The starting design is a 63-residue minibinder that lays its first two strands and its helix against a largely helical surface of the target, a cyclic nucleotide-binding domain-containing protein from Alphaproteobacteria. Nothing here was made or assayed; structures and binding outcomes alike are computed.

Target sequence: MSISVLARQLMSQEIFRGLSPLQLTEIVRQSERIVYGPGETIVEAGAAGDAAVLIVAGDAVRFLDDEPAAGLNAQAIGTGSLLSELAMLVEHEHGATVVAHTTVRALRITRAGLHAQMLDDPDLAGHFVDRITERLNRVADELRRIDHALLVTEGVPAPA

Starting sequence: MKEFLEIYLEKSEDGSSEGPVLRIRTNSEKVKRTIVDKMSQYNVKITVKKVNGIYEIYIRPLR

The two are predicted to dock like this:
């Protein structure tokens, strides 16, 4: 698969939106190409991640272990999925295990490679810091709303 | 002398249990300036320290 096709797949991801074609091409050039056979683990829950993984071709399965009552149903993961996107930017543990179902061709966007590119291109650094910060603000706002709703629903006064 | 960049996502550890904190360490003045300039446009708390030629940038959700 050509670099331009891979760069277009990256551009479809929210975290990469707004980057120039040159920036996206360079991310692809610095990334690792890897092939997983059926049954191989692509990301393991609880393990320290060092890269995001773009599924270029093939099918994988994400195992959700959020709730025991949710059962063991697996979520299908296909071409164009970007796994563990935070791990390419910050030290982050994977939240779920993903296993190749078929032969999977993937692009590994390593944190070390991306940080080196950000040093050479400070605007890229600004872009990703902005994207991380937006996500942090959304998470913080959602937690505040949930805490308030729970206290109001149970009749407990909201703290000040 | 080599330039470096480290980005950490940290839980608030000063006993406040506030939201997550983005901690950025770099000796690159260009990267530091670009990050600070870009993030100054948002409603976030930005703290910058410089120790032994290393910038430490903390970005916190607005409270």
């Amino acid at each position: 698969m050509s670099i331009s096709v891979l760069a277009r797949q990256l551009m479809s991801q929210e975290i990469f939106r707004g980057l120039s074609p040159l920036q996206l091409t360079e991310i692809v050039r610095q990334s690792e190409r890897i092939v997983y056979g059926p049954g191989e683990t692509i990301v393991e829950a609880g393990a320290a991640g060092d890269a995001a993984v773009l599924i270029v071709a093939g099918d994988a399965v994400r195992f959700l272990d959020d709730e025991p009552a949710a059962g063991l149903n697996a979520q299908a993961i296909g071409t164009g999925s970007l796994l563990s996107e935070l791990a390419m930017l910050v030290e982050h543990e994977h939240g779920a295990t993903v296993v190749a179902h078929t032969t999977v061709r993937a692009l590994r966007i390593t944190r070390a490679g991306l940080h080196a590119q950000m040093l050479d291109d400070p605007d890229l650094a600004g872009h990703f810091v902005d994207r991380i910060t937006e996500r942090l603000n959304r998470v913080a706002d959602e937690l505040r709303r949930i805490d308030h709703a729970l206290l109001v629903t149970e009749g407990v006064p909201a703290p000040a | 002398m080599k330039e470096f960049l480290e980005i950490y996502l940290e839980k608030s550890e000063d006993g406040s249990s506030e939201g997550p904190v983005l901690r950025i360490r770099t000796n690159s003045e260009k990267v530091k300036r670009t990050i600070v300039d870009k993030m100054s446009q948002y409603n976030v708390k930005i703290t910058v320290k410089k120790v032994n030629g290393i910038y430490e940038i903390y970005i916190r959700p607005l409270r």

Residues cited with numbers up to 63 are the binder's, and all higher numbers are the target's. On the first strand, Leu5 rests against Met118 and Leu119 and hydrogen-bonds through its backbone to His115, while Ile7 meets Val90 and His115. On the second, Leu22 and Ile24 cover Val129. The binder's helix runs across the target from Pro122 to Thr133, and Tyr42, just beyond it, hydrogen-bonds to Asp130. Each round alters the current lead, meaning the best design so far.

Round 1 pairs p.Leu5Phe with p.Leu9Val, and the modelled variant looks like a worse binder than the starting design. Phe5 reaches Ala125 but gives up the backbone hydrogen bond to His115, while Val9, on the same strand, keeps Leu136 and adds Val90. The lost bond may outweigh the added packing, although either swap could be responsible. Neither is kept.

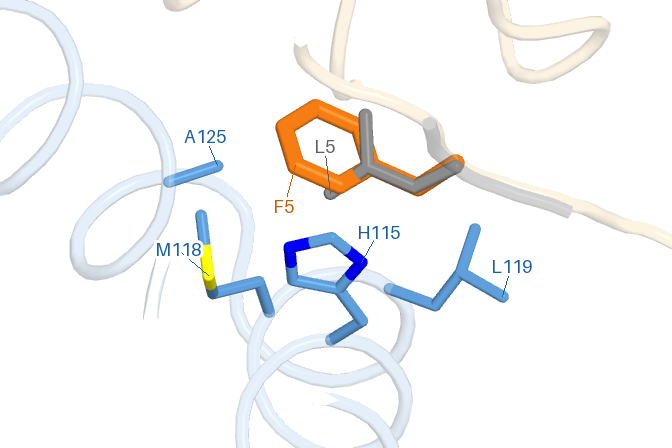
The p.Leu5Phe swap, with the old side chain gray, the new one orange, and target residues His115, Met118, Leu119 and Ala125 blue. Dashes in these pictures mark polar contacts in a single prediction; the text follows the consensus of the predictions, so the two can differ.

Round 2 combines p.Gln41Lys and p.Tyr42Phe, and the prediction reads as a probable gain in affinity. At the end of the helix, Gln41 has no lasting partner, whereas Lys41 forms a salt bridge with Asp130. Phe42 loses the tyrosine's hydrogen bond but lies across Asp130, Thr133 and Glu134. Plausibly the lysine satisfies the carboxylate while the ring covers the surface beside it. Both swaps enter the current lead.

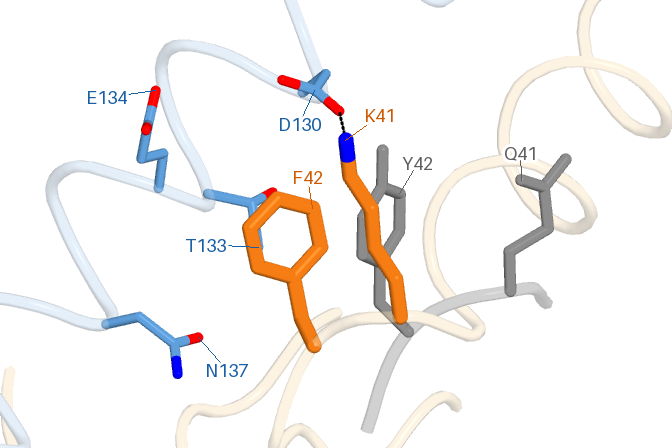
The p.Tyr42Phe and p.Gln41Lys swaps beside target residues Asp130, Thr133, Glu134 and Asn137.

In round 3, p.Phe4Tyr and p.Ile59Ser appear to leave the modelled binder no better or worse at binding. Either ring at loop position 4 only grazes Leu119, and position 59, on the fourth strand, stays marginal. Some packing by Met39 and Pro61 disappears without evident cost. The current lead stands.

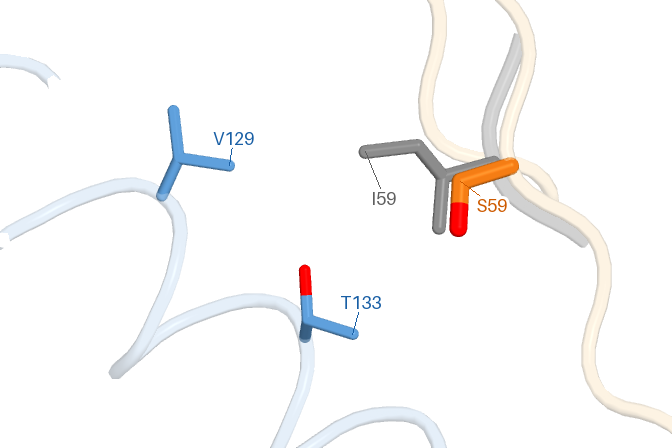
The p.Ile59Ser swap with target residues Val129 and Thr133.

Round 4 introduces p.Leu5Asp and p.Ile24Trp, giving a variant predicted to bind far worse than the current lead. It cannot be placed reliably on the target, so its contacts are unknown. Aspartate would put a charge against the nonpolar Met118 and Leu119, and tryptophan may be too bulky where Ile24 meets Val129. Either could disrupt the interface, and both are dropped.

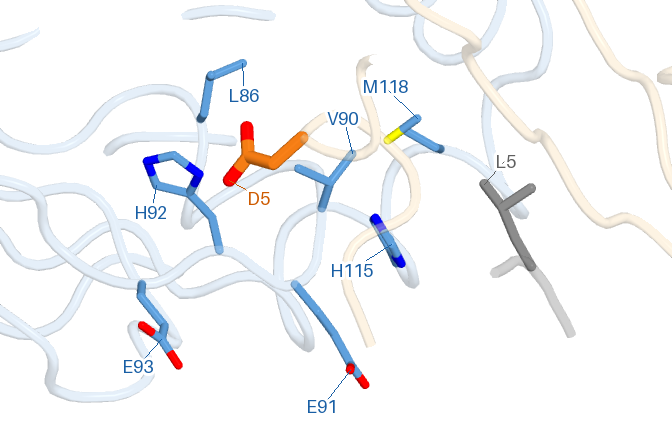
The p.Leu5Asp swap, laid onto the earlier design's pose, near target residues including Val90, Glu91, His115 and Met118.

For round 5, p.Lys38Ala with p.Val44Arg, the computed result is probably a large loss in affinity. Ala38 still touches Gly126 from the helix, and Arg44, on the third strand, turns a glancing contact with Asn137 into a hydrogen bond, while Pro61 leaves Leu136. These contacts hardly explain so large a loss, though removing a positive charge near Asp130 may contribute. The pair is discarded.

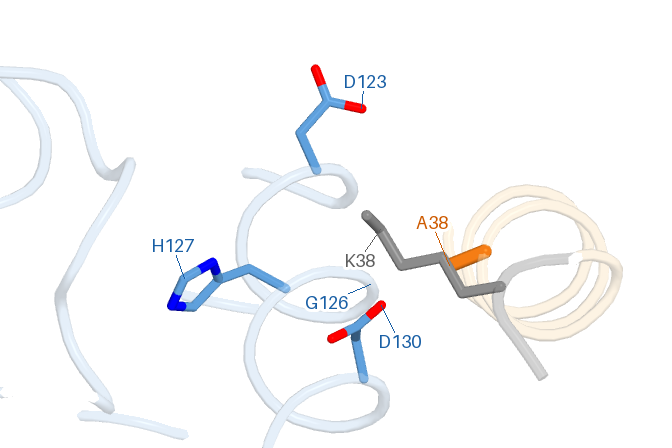
The p.Lys38Ala swap facing target residues Asp123, Gly126, His127 and Asp130.

In round 6, p.Lys41His and p.Pro61Ile appear to leave the modelled design worse at binding. The salt bridge from position 41 to Asp130 becomes a hydrogen bond, and Ile61, on the fourth strand, keeps Leu136 but trades Ala140 for Asn137. A mostly neutral histidine is probably a poorer partner for aspartate, although replacing the rigid proline could also matter. Neither swap is retained.

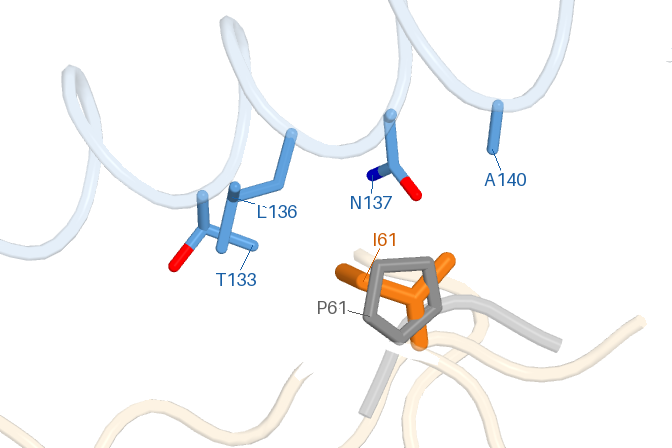
The p.Pro61Ile swap with target residues Thr133, Leu136, Asn137 and Ala140.

Round 7 places p.Lys38Arg and p.Met39Gln in the helix, and the computed variant looks like a better binder than the current lead. Where Lys38 simply leans on Gly126, Arg38 also hydrogen-bonds to its backbone and forms a salt bridge with Asp130. Gln39 exchanges methionine's packing against Val129 and Asp130 for hydrogen bonds to Asp130 and Thr133. This polar patch seems to suit hydrogen-bond donors, and both swaps are carried forward.

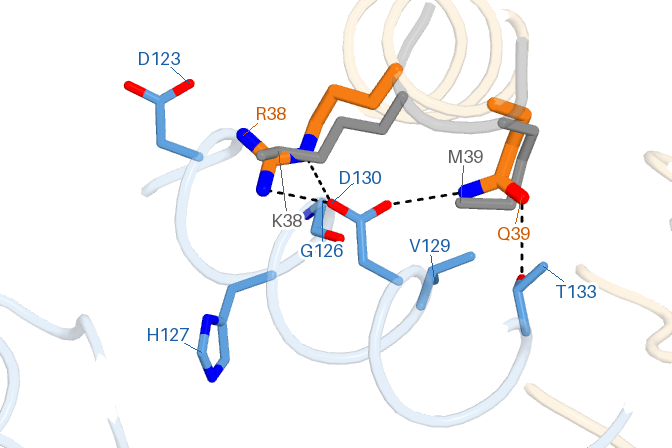
The p.Lys38Arg and p.Met39Gln swaps with target residues including Gly126, Val129, Asp130 and Thr133.

Round 8 tries p.Arg38Glu and p.Lys41Gln, for a probable loss in predicted affinity. Neither position now forms a salt bridge: Gln41 only brushes Asp130, and Glu38 sets a negative charge near Asp123 and Asp130. Replacing attraction with repulsion is the likely cause, and the current lead keeps its basic residues.

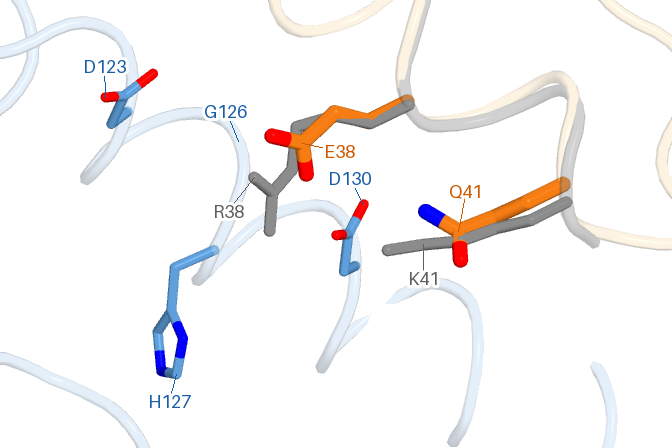
The p.Arg38Glu and p.Lys41Gln swaps opposite target residues Asp123, Gly126, His127 and Asp130.

In round 9, p.Leu5Tyr and p.Thr34Trp appear, by computation, to leave the design far worse at binding. No dependable bound arrangement emerges. Large rings may not fit where Leu5 meets Met118 and Leu119, or where Thr34 in the helix meets Pro122, but without reliable contacts this is conjecture. Both are set aside.

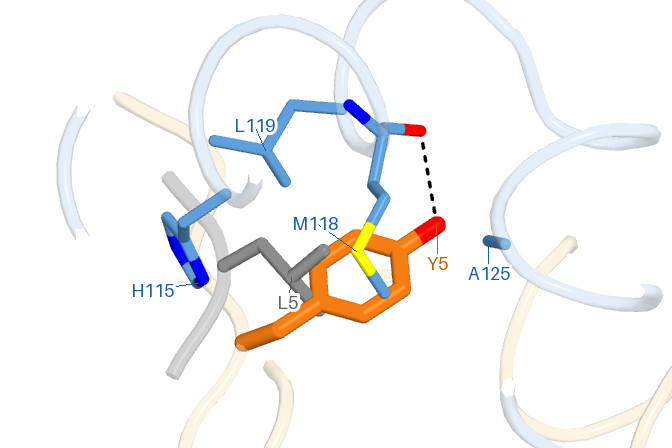
The p.Leu5Tyr swap with target residues His115, Met118, Leu119 and Ala125.

Round 10 joins p.Ile35Phe to p.Ile59Val, and the modelled variant looks like a much worse binder than the current lead. Phe35 meets Val129 as isoleucine does, and the previously marginal position 59 settles against Leu136. Elsewhere, Val31 leaves Pro122 and Gln39 loses its bond to Asp130, suggesting that the ring may displace the binder's helix. Neither swap survives.

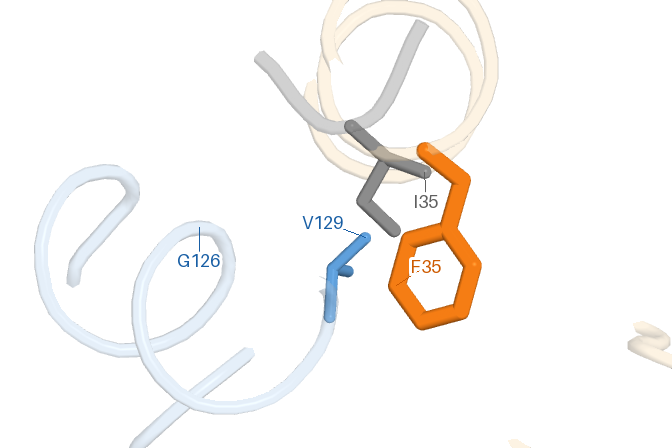
The p.Ile35Phe swap beside target residues Gly126 and Val129.

For round 11, p.Ile7Met with p.Leu62Tyr, the prediction points to a gain in affinity. Met7 retains Val90 and His115 and adds a backbone-to-backbone hydrogen bond with Glu91, while Tyr8 gains packing against Glu91 and Leu5 against His115. Near the binder's C-terminus, where Leu62 has no stable contact, the Tyr62 backbone bonds to Arg144. Because the new bonds use main-chain atoms, the side chains may help indirectly, by letting the chain sit closer. Both join the current lead.

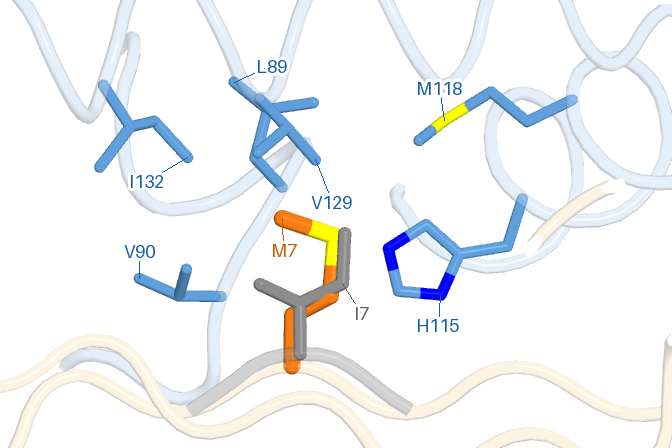
The p.Ile7Met swap among target residues including Leu89, Val90, His115 and Ile132.

In round 12, p.Ile35Met and p.Asn43Ser appear to weaken modelled binding. Ser43 preserves the loop's backbone bond to Asn137, and Met35 touches Ala125 as well as Val129. However, Val31 and Thr34 both leave Pro122, and Gln39 again loses its bond to Asp130. The resemblance to round 10 suggests that isoleucine helps seat the helix. The current lead is unchanged.

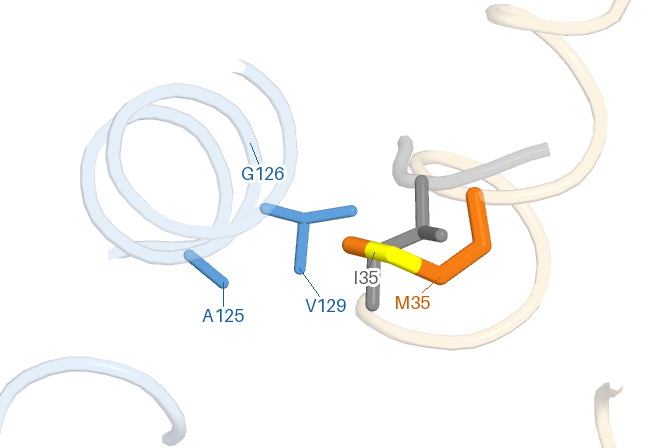
The p.Ile35Met swap with target residues Ala125, Gly126 and Val129.

Round 13 brings p.Arg38Tyr and p.Gln39His, and the variant is predicted to be a far worse binder. Tyr38 still covers Gly126 and Asp130 but lacks arginine's hydrogen bond and salt bridge, and His39 finds no consistent partner. In a distant loop, Glu18 also leaves Ala140, Leu143 and Arg144. Dismantling the polar network at Asp130 probably accounts for much of the loss, and the pair is rejected.

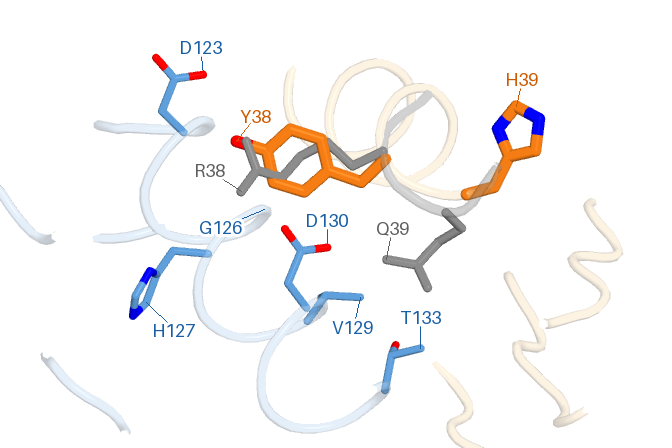
The p.Gln39His and p.Arg38Tyr swaps near target residues including Gly126, Asp130 and Thr133.

Round 14 tests p.Leu5Trp with p.Arg63Glu, and the computed reading is probably a large fall in affinity. Trp5 reaches Ala125 and bonds to the backbone of His115, while terminal position 63 skims Arg144 either way. Met7 gains Leu89 and Ile132 but loses His115 and its bond to Glu91, which Tyr8 also leaves. The bulky indole may lever the first strand out of place. Neither swap is adopted.

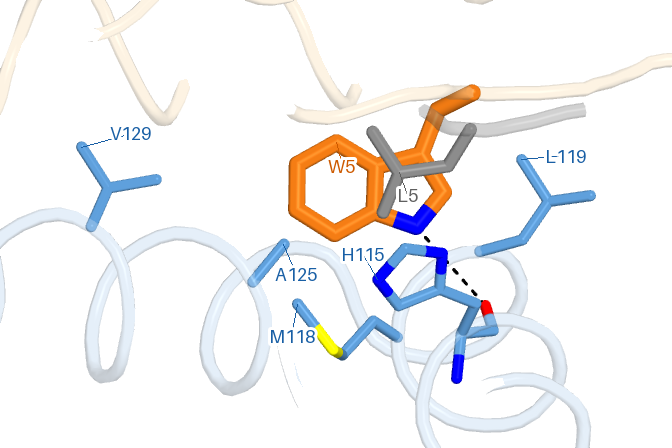
The p.Leu5Trp swap with target residues His115, Met118, Leu119, Ala125 and Val129.

In round 15, p.Arg38Gln and p.Pro61Phe appear to leave the modelled design worse at binding. Gln38 hydrogen-bonds to Asp130 and the Gly126 backbone but cannot form a salt bridge. Phe61 keeps Leu136 and exchanges Ala140 for Thr133 and Asn137. As in round 6, a charge and the proline go together, so their effects cannot be separated. The current lead remains.

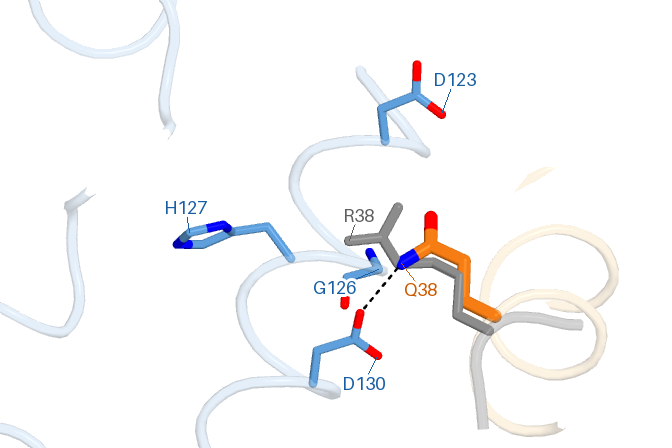
The p.Arg38Gln swap facing target residues Asp123, Gly126, His127 and Asp130.

Round 16 makes the loop swaps p.Ser28Gly and p.Phe42Leu, and the computed variant looks like a far worse binder than the current lead. Gly28 loses a faint contact with Leu119, and Leu42 keeps Asp130 and Thr133 but misses Glu134. Pro20 gains Val139, while Glu18 loses its packing. Reduced coverage or a more flexible loop could contribute, and both swaps are dropped.

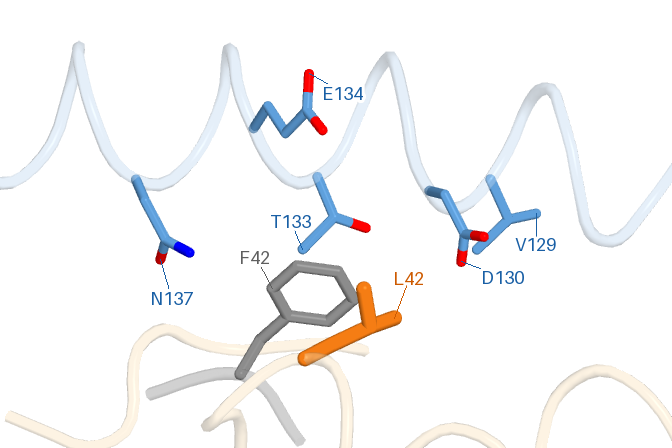
The p.Phe42Leu swap with target residues including Asp130, Thr133 and Glu134.

The best design overall comes from round 11 and carries p.Ile7Met, p.Lys38Arg, p.Met39Gln, p.Gln41Lys, p.Tyr42Phe and p.Leu62Tyr. It is predicted to bind far better than the start, and its interface is modelled with confidence.

Final sequence: MKEFLEMYLEKSEDGSSEGPVLRIRTNSEKVKRTIVDRQSKFNVKITVKKVNGIYEIYIRPYR

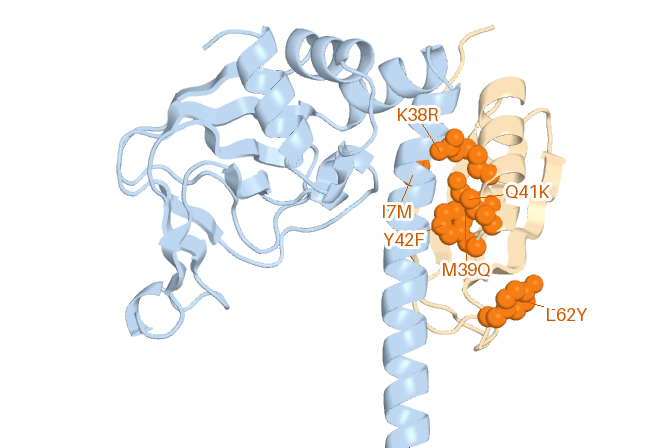
The final complex, with the target pale blue, the binder pale orange, and side chains that differ from the start as orange spheres.

The predictions favor a binder that matches the target's nonpolar and acidic patches separately, although the swaps all come in pairs and individual preferences remain inferences. Against Val90, Met118, Leu119 and Val129, they favor moderately sized hydrophobic side chains: leucine at 5, methionine at 7 and isoleucine at 24 and 35, with the first strand's backbone bonded to His115 and Glu91. Around Asp130 and Thr133, they favor positive charges at 38 and 41, a hydrogen-bonding glutamine at 39 and an aromatic ring at 42. Pro61 against Leu136 and Ala140, and the Tyr62 backbone at Arg144, complete the interface. The predictions disfavor designs with an aromatic or acidic residue at 5, a longer or bulkier one at 35, or a neutral or negative replacement at 38 or 41. Extra local packing seems a poor trade when it costs established hydrogen bonds or salt bridges.